Scientist: The target is a phosphatidic acid phosphatase type 2/haloperoxidase domain-containing protein from Hymenobacteraceae.

Target sequence: MKRQLWLILAFVFIPLFIKAQDGSASPYKTDWLRDGAVVAGSIGATVAGNILIENKDRVTETELAGLRKEDVNSFDRFVAGNYSTRAENTSDYFFYGSFIAPLALLLDNDIKQNAPQVYLLYGQVLSIAGGLYSMTAGLTARKRPYLYTEDAPIGIRTDKQATNSFYAGHTAATAAATFFLAKVYHDFNPDSPARPFIWAAAATVPATVAYLRMRAGKHFLSDNLVGYGVGTAIGILVPELHRKDSRISLLPESTQLYDGMALVYTF

Starting nanobody, numbered sequentially: QLQLVESGGGLVQAGGSMRLSCAASGSVSLFLMGWHRQAPGKQRELVAAIFGGLTMYDDSVKGRFTISRDNTKNTVYLQMNSLKVEDTAVYYCARLAFGYDDPNYWGQGTQVTVSS

Predicted structure:
Amino acid sequence: MKRQLWLILAFVFIPLFIKAQDGSASPYKTDWLRDGAVVAGSIGATVAGNILIENKDRVTETELAGLRKEDVNSFDRFVAGNYSTRAENTSDYFFYGSFIAPLALLLDNDIKQNAPQVYLLYGQVLSIAGGLYSMTAGLTARKRPYLYTEDAPIGIRTDKQATNSFYAGHTAATAAATFFLAKVYHDFNPDSPARPFIWAAAATVPATVAYLRMRAGKHFLSDNLVGYGVGTAIGILVPELHRKDSRISLLPESTQLYDGMALVYTF
Amino acid sequence: QLQLVESGGGLVQAGGSMRLSCAASGSVSLFLMGWHRQAPGKQRELVAAIFGGLTMYDDSVKGRFTISRDNTKNTVYLQMNSLKVEDTAVYYCARLAFGYDDPNYWGQGTQVTVSS
């Protein structure tokens, strides 16, 4: 049974193995061992983070009775007590739509010819986003805005996920996907006049998700700002660090004073 | 919508064995699956989880319980050996959230009662 599951996981990585070598027309360099290890490690972090979430203490009914909106910091307070299943469901449409949106990159012939490499990077983006969210939510206990209203059912206010407010996972994942799409398009098409519109769309969709998550009472404004920032950084930096001509590098460094790694920016 | 149906619970004497089954209406092979239990007057707690070839256990059941799955039947199992009275609980199968603030999906639960 475990070997059968290994075969399923190996099938998921088949495109990575076939296209571990860099395409001659691609601005990116990839290595299936290194990049595959990042994906595997990030999936491991996602599993660990979800186990941490499942081991969190539940909010008690006594704690709920003591919650006051005034105790929320002034920046986030206006979100406390929001609850809307309609806004939540609407945010799910944008989230799932953004998840599949990078498949539109296949309409570009140069990207299509390098599809296994591009979607290795996308897999890396998604797995890193999942690992960072899950570990953060598992290691923190910020109560969601909907805990501050009796309009939300007691069952969801006492659920273990009720303390997963920090940070906004839908917002982060959406930003990671949309900015990945915009970044990859930009890197393959540096002279295209469509780039400003693609970047604008990439910025707008996760902002819309952030708004809907606040209306739903899932996350505070600060949770969404962190999620947006983290997701954007992942979506842009993963492809950027894989560029053949990257201005940002992580290099081994050996000096008379130390051995280690250096983050290098090249002008 | 995913449906999870637990079976195999019942009454067993301390030291005995029992196998719980969780039939899923969809695939279980690429998901984080778990068994939880809720003892009387206590909170629901994670007992065991499985993802791919990786299995994870709560310390209270390690060495006594084994989680497994059959991907051809979309079924997750919990083999419980050396049962103790404190293992008495309602056992729930779940597909656990994975990465993006998704909800858990829960079964209806099956009662396990361990008598001394």
């Amino acid at each position: 049974m475990k070997r059968q599951l290994w075969l399923i996981l190996a099938f998921v990585f088949i495109p990575l193995f076939i296209k571990a070598q860099d395409g001659s027309a691609s601005p990116y360099k990839t290595d299936w061992l290194r990049d595959g290890a990042v994906v595997a490690g990030s999936i491991g972090a996602t599993v660990a983070g979800n186990i941490l979430i499942e081991n969190k203490d539940r909010v008690t009914e006594t704690e709920l009775a003591g919650l006051r909106k005034e105790d929320v910091n002034s920046f986030d307070r206006f979100v406390a007590g929001n609850y809307s299943t309609r806004a939540e469901n609407t945010s799910d449409y944008f989230f799932y739509g953004s998840f599949i949106a990078p498949l539109a990159l296949l309409l570009d012939n140069d990207i299509k010819q390098n599809a296994p490499q591009v979607y290795l990077l996308y897999g890396q983006v998604l797995s890193i986003a999942g690992g960072l969210y899950s570990m953060t939510a598992g290691l923190t206990a910020r109560k969601r805005p909907y805990l501050y209203t009796e309009d939300a059912p007691i069952g969801i206010r006492t659920d273990k996920q009720a303390t997963n407010s920090f940070y906004a996972g839908h917002t982060a994942a959406t930003a990671a996907a949309t900015f990945f799409l915009a970044k990859v398009y930009h890197d393959f098409n540096p002279d295209s006049p469509a780039r400003p519109f693609i970047w604008a769309a990439a910025a707008t969709v996760p902002a819309t998700v952030a708004y809907l998550r606040m209306r739903a009472g899932k996350h505070f404004l600060s949770d969404n700002l962190v999620g947006y920032g983290v997701g954007t950084a992942i979506g842009i930096l993963v492809p950027e660090l894989h560029r053949k001509d990257s201005r940002i590098s992580l290099l081994p460094e050996s000096t008379q004073l130390y051995d280690g790694m250096a983050l290098v920016y090249t002008f | 919508q995913l449906q999870l149906v637990e079976s195999g619970g019942g009454l067993v004497q301390a030291g005995g064995s029992m196998r719980l089954s969780c039939a899923a209406s969809g695939s279980v092979s690429l998901f984080l699956m778990g068994w939880h239990r809720q003892a009387p007057g206590k909170q629901r707690e994670l007992v065991a989880a499985i993802f791919g070839g990786l299995t994870m256990y709560d310390d209270s059941v390690k060495g006594r319980f084994t989680i497994s799955r059959d991907n051809t039947k979309n079924t997750v199992y919990l083999q419980m050996n050396s049962l103790k009275v404190e293992d008495t609980a309602v056992y729930y199968c779940a597909r656990l959230a994975f990465g993006y603030d998704d909800p858990n999906y829960w079964g209806q639960g099956t009662q396990v009662t361990v008598s001394s």

All structures and binding effects here are computed predictions, with no experimental measurements behind them.

The first edit is M to F at position 56 in CDR2, where methionine touches target V47 and I51. What happens?

Colleague: Predicted affinity increases, and this mutant becomes the parent sequence. The pose shifts and F56 rests against target I51. Binder E45 gains a salt bridge to target K160, and binder G99 a backbone hydrogen bond to target S134. The benefit may come from the repositioning as much as from the ring.

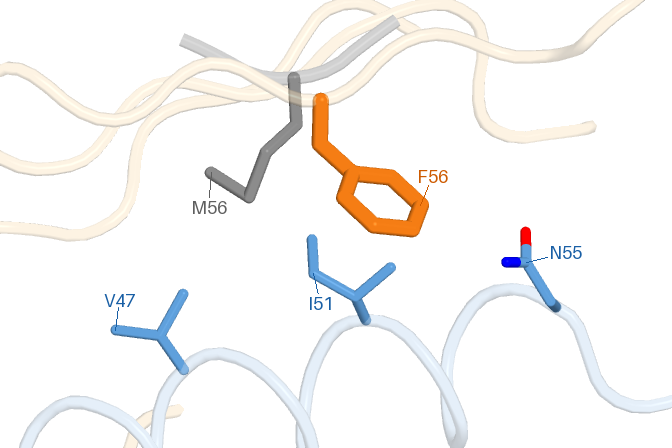
M to F at position 56, with the old side chain gray, the new one orange, and target V47, I51 and N55 blue. Here and below, any dashes link polar atoms that lie close in one sampled model; only those that persist from model to model count as bonds in the text.

Scientist: What about G to Y at position 99, the CDR3 glycine bonded to target S134?

Colleague: It is predicted to bind far worse. Y99 meets target L7, the binder moves, and the salt bridge to target K160 disappears. The loop probably needs glycine's small size or flexibility.

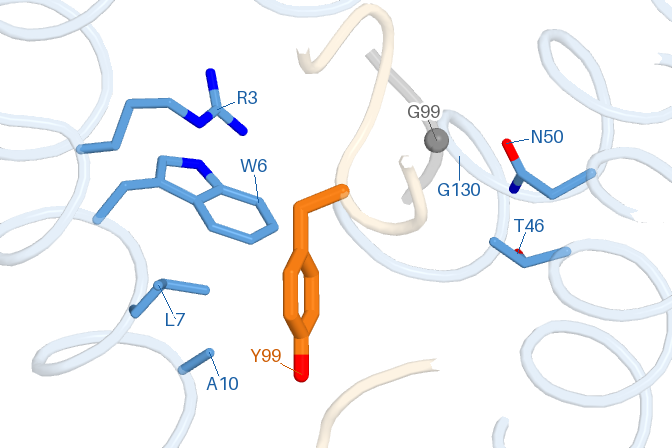
G to Y at position 99, with target residues including L7, N50 and G130.

Scientist: D101 in CDR3 forms salt bridges with target R144 and R213 and hydrogen bonds with target Y133 and H219. How does D to S at position 101 fare?

Colleague: Predicted affinity is lower. In a shifted pose, serine only grazes target Y133, R144 and Q161, and backbone bonds to target N50 and H170 are lost elsewhere. A neutral hydroxyl seems a poor substitute for a carboxylate beside arginines.

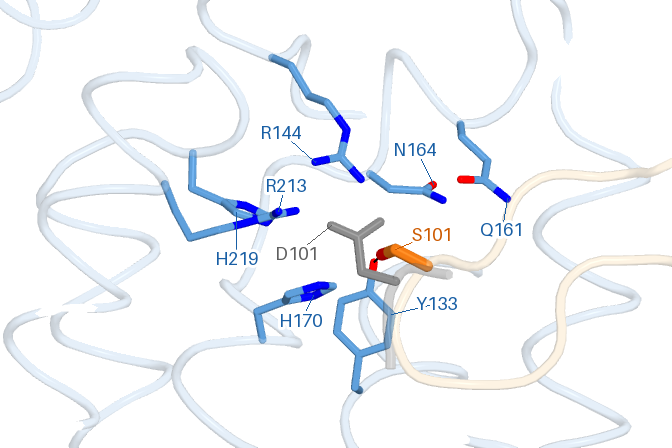
D to S at position 101, with target Y133, R144, R213 and H219.

Scientist: L96 in CDR3 lies against target E54. What follows from L to P at position 96?

Colleague: This is a far poorer predicted binder, with no reliable pose from which to read contacts. Leucine's shape may help hold CDR3 in its binding conformation.

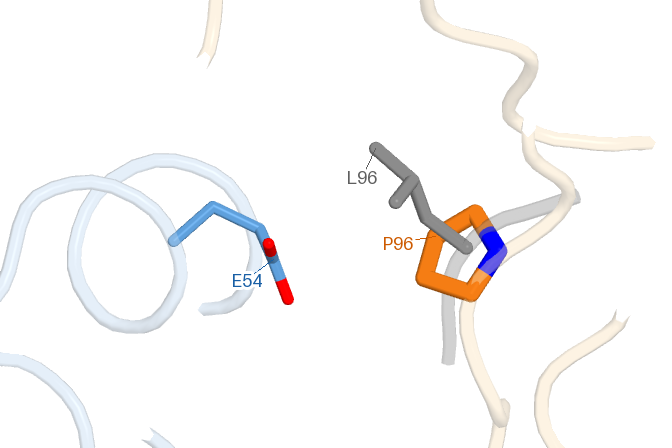
L to P at position 96, overlaid on the parent's pose beside target E54.

Scientist: And F to I at position 98 in CDR3, where the ring covers target T46 and V47?

Colleague: Predicted affinity decreases. Isoleucine keeps target T46 but loses V47, and the salt bridge to target K160 goes too. Hydrophobicity alone apparently cannot replace the phenyl ring's fit.

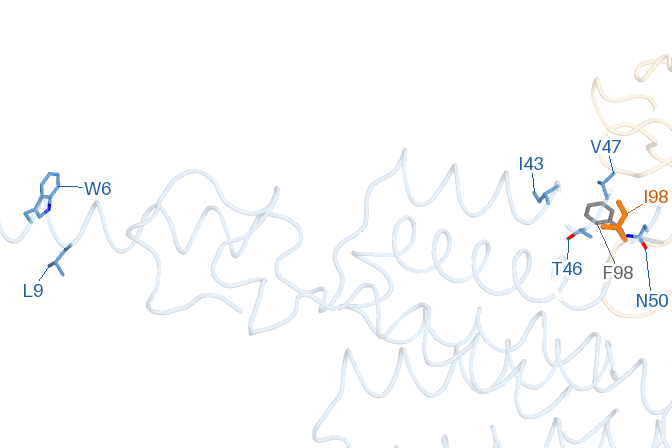
F to I at position 98, with target residues including T46 and V47.

Scientist: F31 in CDR1 has no consistent target partner. What does F to D at position 31 do?

Colleague: It makes a far better predicted binder, so D31 joins F56 in the parent sequence. Aspartate forms a salt bridge with target R3. Binder R95 now also sits near that arginine, but the new attraction seems to outweigh any repulsion between them.

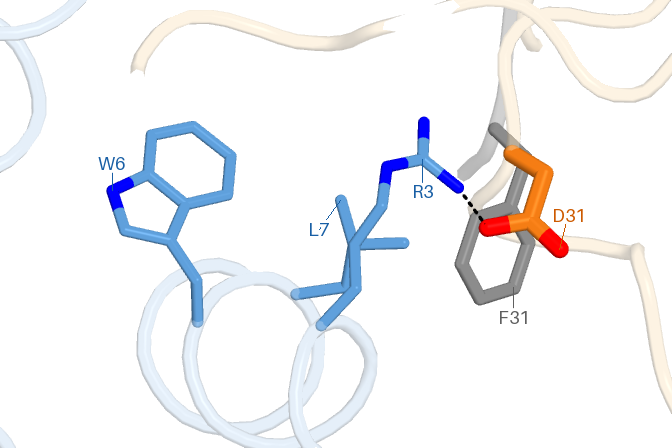
F to D at position 31, with target R3, W6 and L7.

Scientist: Its neighbour L30 touches target L7 and F11. How about L to I at position 30?

Colleague: Predicted affinity is about the same, and the parent keeps leucine. Isoleucine makes no lasting contact, which suggests that this hydrophobic patch contributes little.

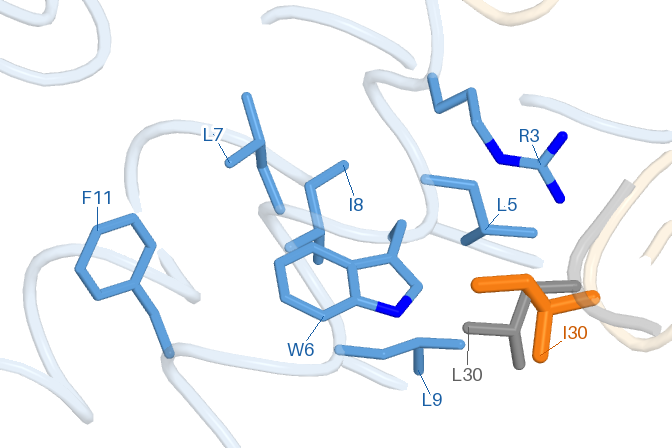
L to I at position 30, with target residues including L7 and F11.

Scientist: Y100 in CDR3 nestles among target W6, F95, F99, A129, G130 and A173. It hydrogen-bonds to the backbone of target L126 and makes a backbone bond with target H170. What comes of Y to L at position 100?

Colleague: The mutant is predicted to bind much worse. Leucine contacts target F95, Y133, G169 and H170, but those hydrogen bonds vanish, along with backbone bonds to target N50 and R58. Binder D101 also leans on target H170 instead of Y133. The pocket likely needs tyrosine's reach, aromatic face and hydroxyl.

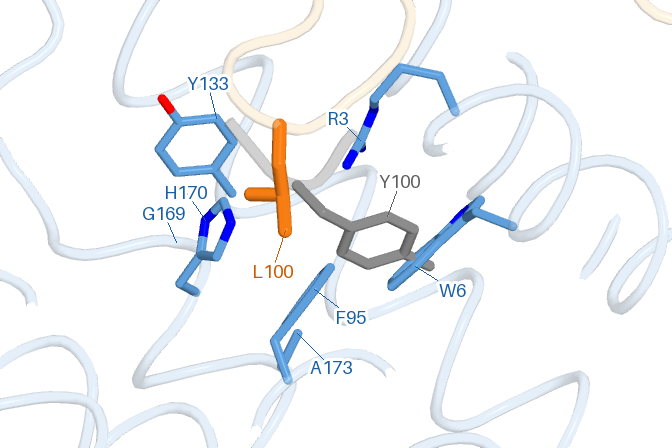
Y to L at position 100, with target F95, Y133, G169 and H170.

Scientist: Back in CDR1, D31 pairs with target R3. What about D to I at position 31?

Colleague: Predicted affinity decreases. Isoleucine finds no stable partner, and although binder R95 no longer sits near target R3, that does not compensate. With both phenylalanine and isoleucine trailing aspartate, negative charge looks like the useful property.

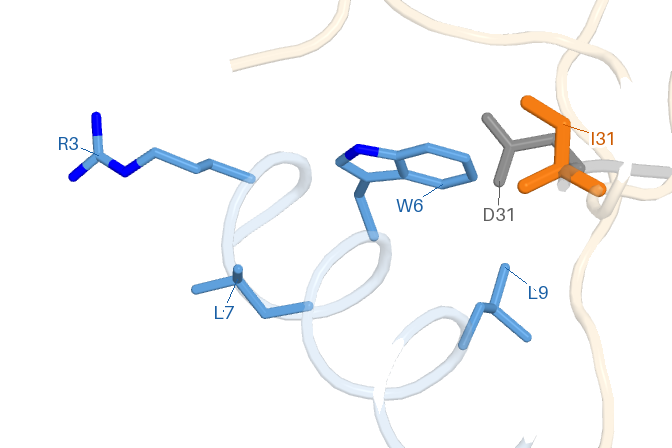
D to I at position 31, with target R3, W6, L7 and L9.

Scientist: F51 in CDR2 rests on target I43 and V47. What is the effect of F to R at position 51?

Colleague: Predicted affinity is far lower. The pose changes, with arginine forming a salt bridge to target E253 and touching V264, while the framework loses its hold on target R58. A charge presumably suits the original nonpolar patch badly, and a new salt bridge elsewhere need not make up for that.

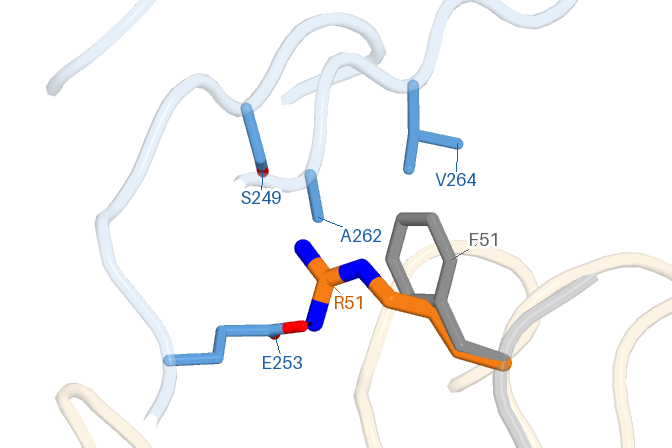
F to R at position 51, with the old binder overlaid on the new pose near target E253 and V264.

Scientist: How does L to H at position 96 do, replacing the leucine against target E54?

Colleague: It is predicted to bind far worse, and no dependable pose emerges. Histidine could in principle hydrogen-bond to glutamate, but leucine's nonpolar shape may matter more.

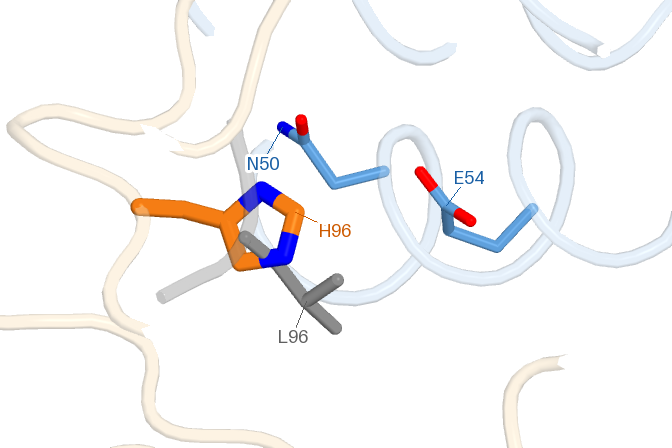
L to H at position 96, with target N50 and E54.

Scientist: And L to Y at position 96, at that same contact with target E54?

Colleague: Again, a much poorer predicted binder whose placement is uncertain. Proline, histidine and tyrosine all fall short, suggesting a need for leucine's particular fit, though there are no trustworthy contacts to show why.

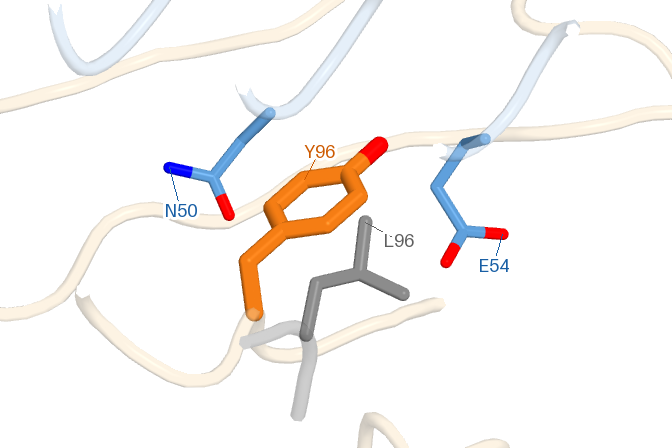
L to Y at position 96, with target N50 and E54.

Scientist: In the current parent sequence, F98 touches target W6, L7, T46 and V47. What happens with F to Y at position 98?

Colleague: It is predicted to bind worse. Tyrosine retains only target W6 from that group. Binder Y98 and G99 gain backbone bonds to target N50, while binder Y100 loses target F99 and switches its hydrogen bond from target L126 to G130. The added hydroxyl seems to disturb the ring's fit and the neighbouring pocket.

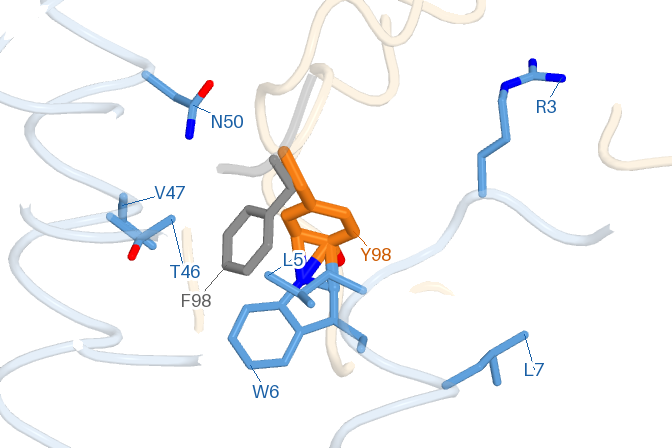
F to Y at position 98, with target W6, L7, T46, V47 and N50.

Scientist: S27 in CDR1 just brushes target Q4. What about S to L at position 27?

Colleague: Predicted affinity is essentially unchanged, so serine stays. Leucine makes no persistent contact, probably because it lies at the interface's edge.

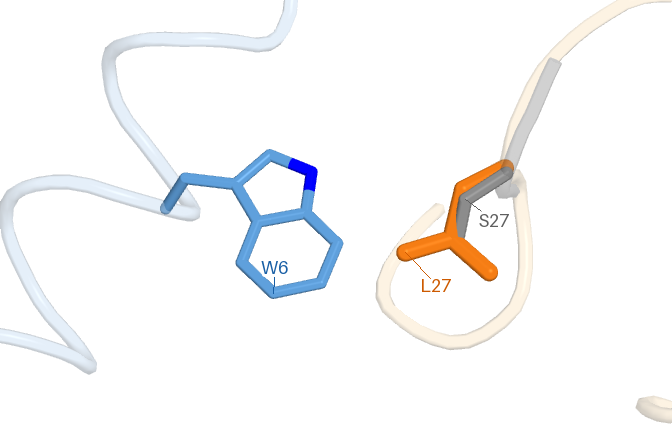
S to L at position 27, with target W6.

Scientist: And S to G at position 27, removing the side chain near target Q4?

Colleague: It is predicted to bind about as well, and is not carried forward. Glycine only skims target W6. Size appears to matter little here.

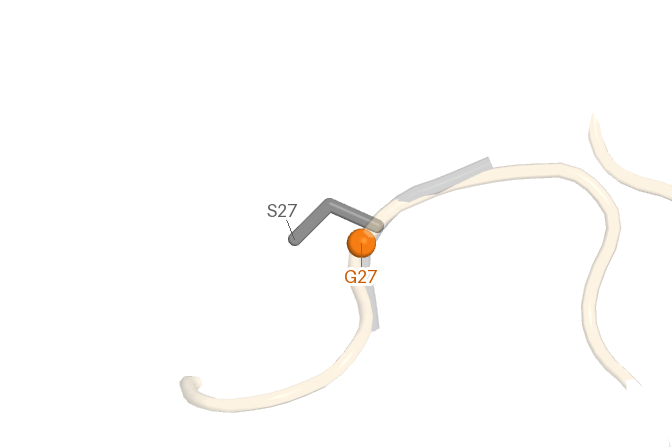
S to G at position 27, with no target residue close enough to draw.

Scientist: R95 in CDR3 sits near target R3, another positive charge. What does R to M at position 95 give?

Colleague: Predicted affinity decreases sharply, and the binder has no well-defined pose. The contacts do not explain this, since removing a repulsion would be expected to help. The arginine may support the nanobody's own loop structure.

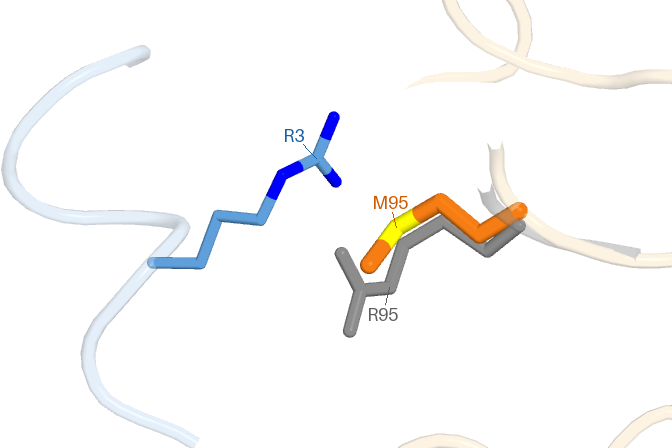
R to M at position 95, overlaid on the parent's pose beside target R3.

Scientist: Which design is best overall?

Colleague: The one combining M to F at position 56 with F to D at position 31. It is a far better predicted binder than the starting nanobody, with a confidently modelled interface.

Its sequence is: QLQLVESGGGLVQAGGSMRLSCAASGSVSLDLMGWHRQAPGKQRELVAAIFGGLTFYDDSVKGRFTISRDNTKNTVYLQMNSLKVEDTAVYYCARLAFGYDDPNYWGQGTQVTVSS

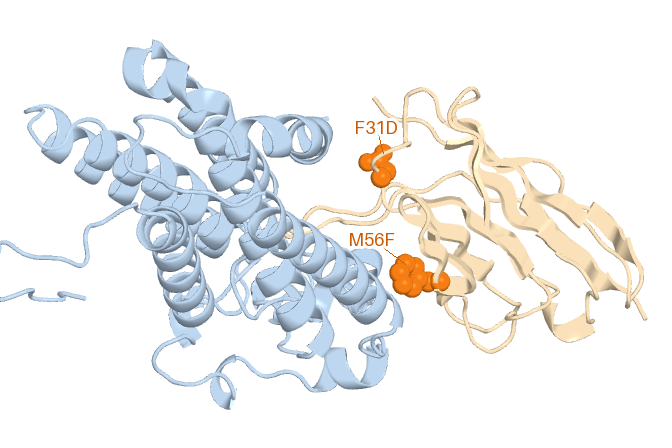
The whole final complex, with the target pale blue, the binder pale orange and the side chains that differ from the start as orange spheres.

Scientist: What does this target want from a binder?

Colleague: The predictions favor acidic side chains facing its arginines: binder D31 at target R3, and binder D101 at target R144 and R213. They favor phenylalanines at binder positions 51, 56 and 98, along the target helix carrying I43, V47 and I51, and tyrosine at binder position 100 to fill the pocket and bond to its backbone.

They also favor keeping binder R95, L96 and G99, which may shape CDR3, while positions 27 and 30 tolerate the edits tried. They argue against a positive charge at binder position 51, bulk at 99, an extra hydroxyl at 98, aliphatic replacements at 98 or 100, and removing R95 merely because it lies near a like charge.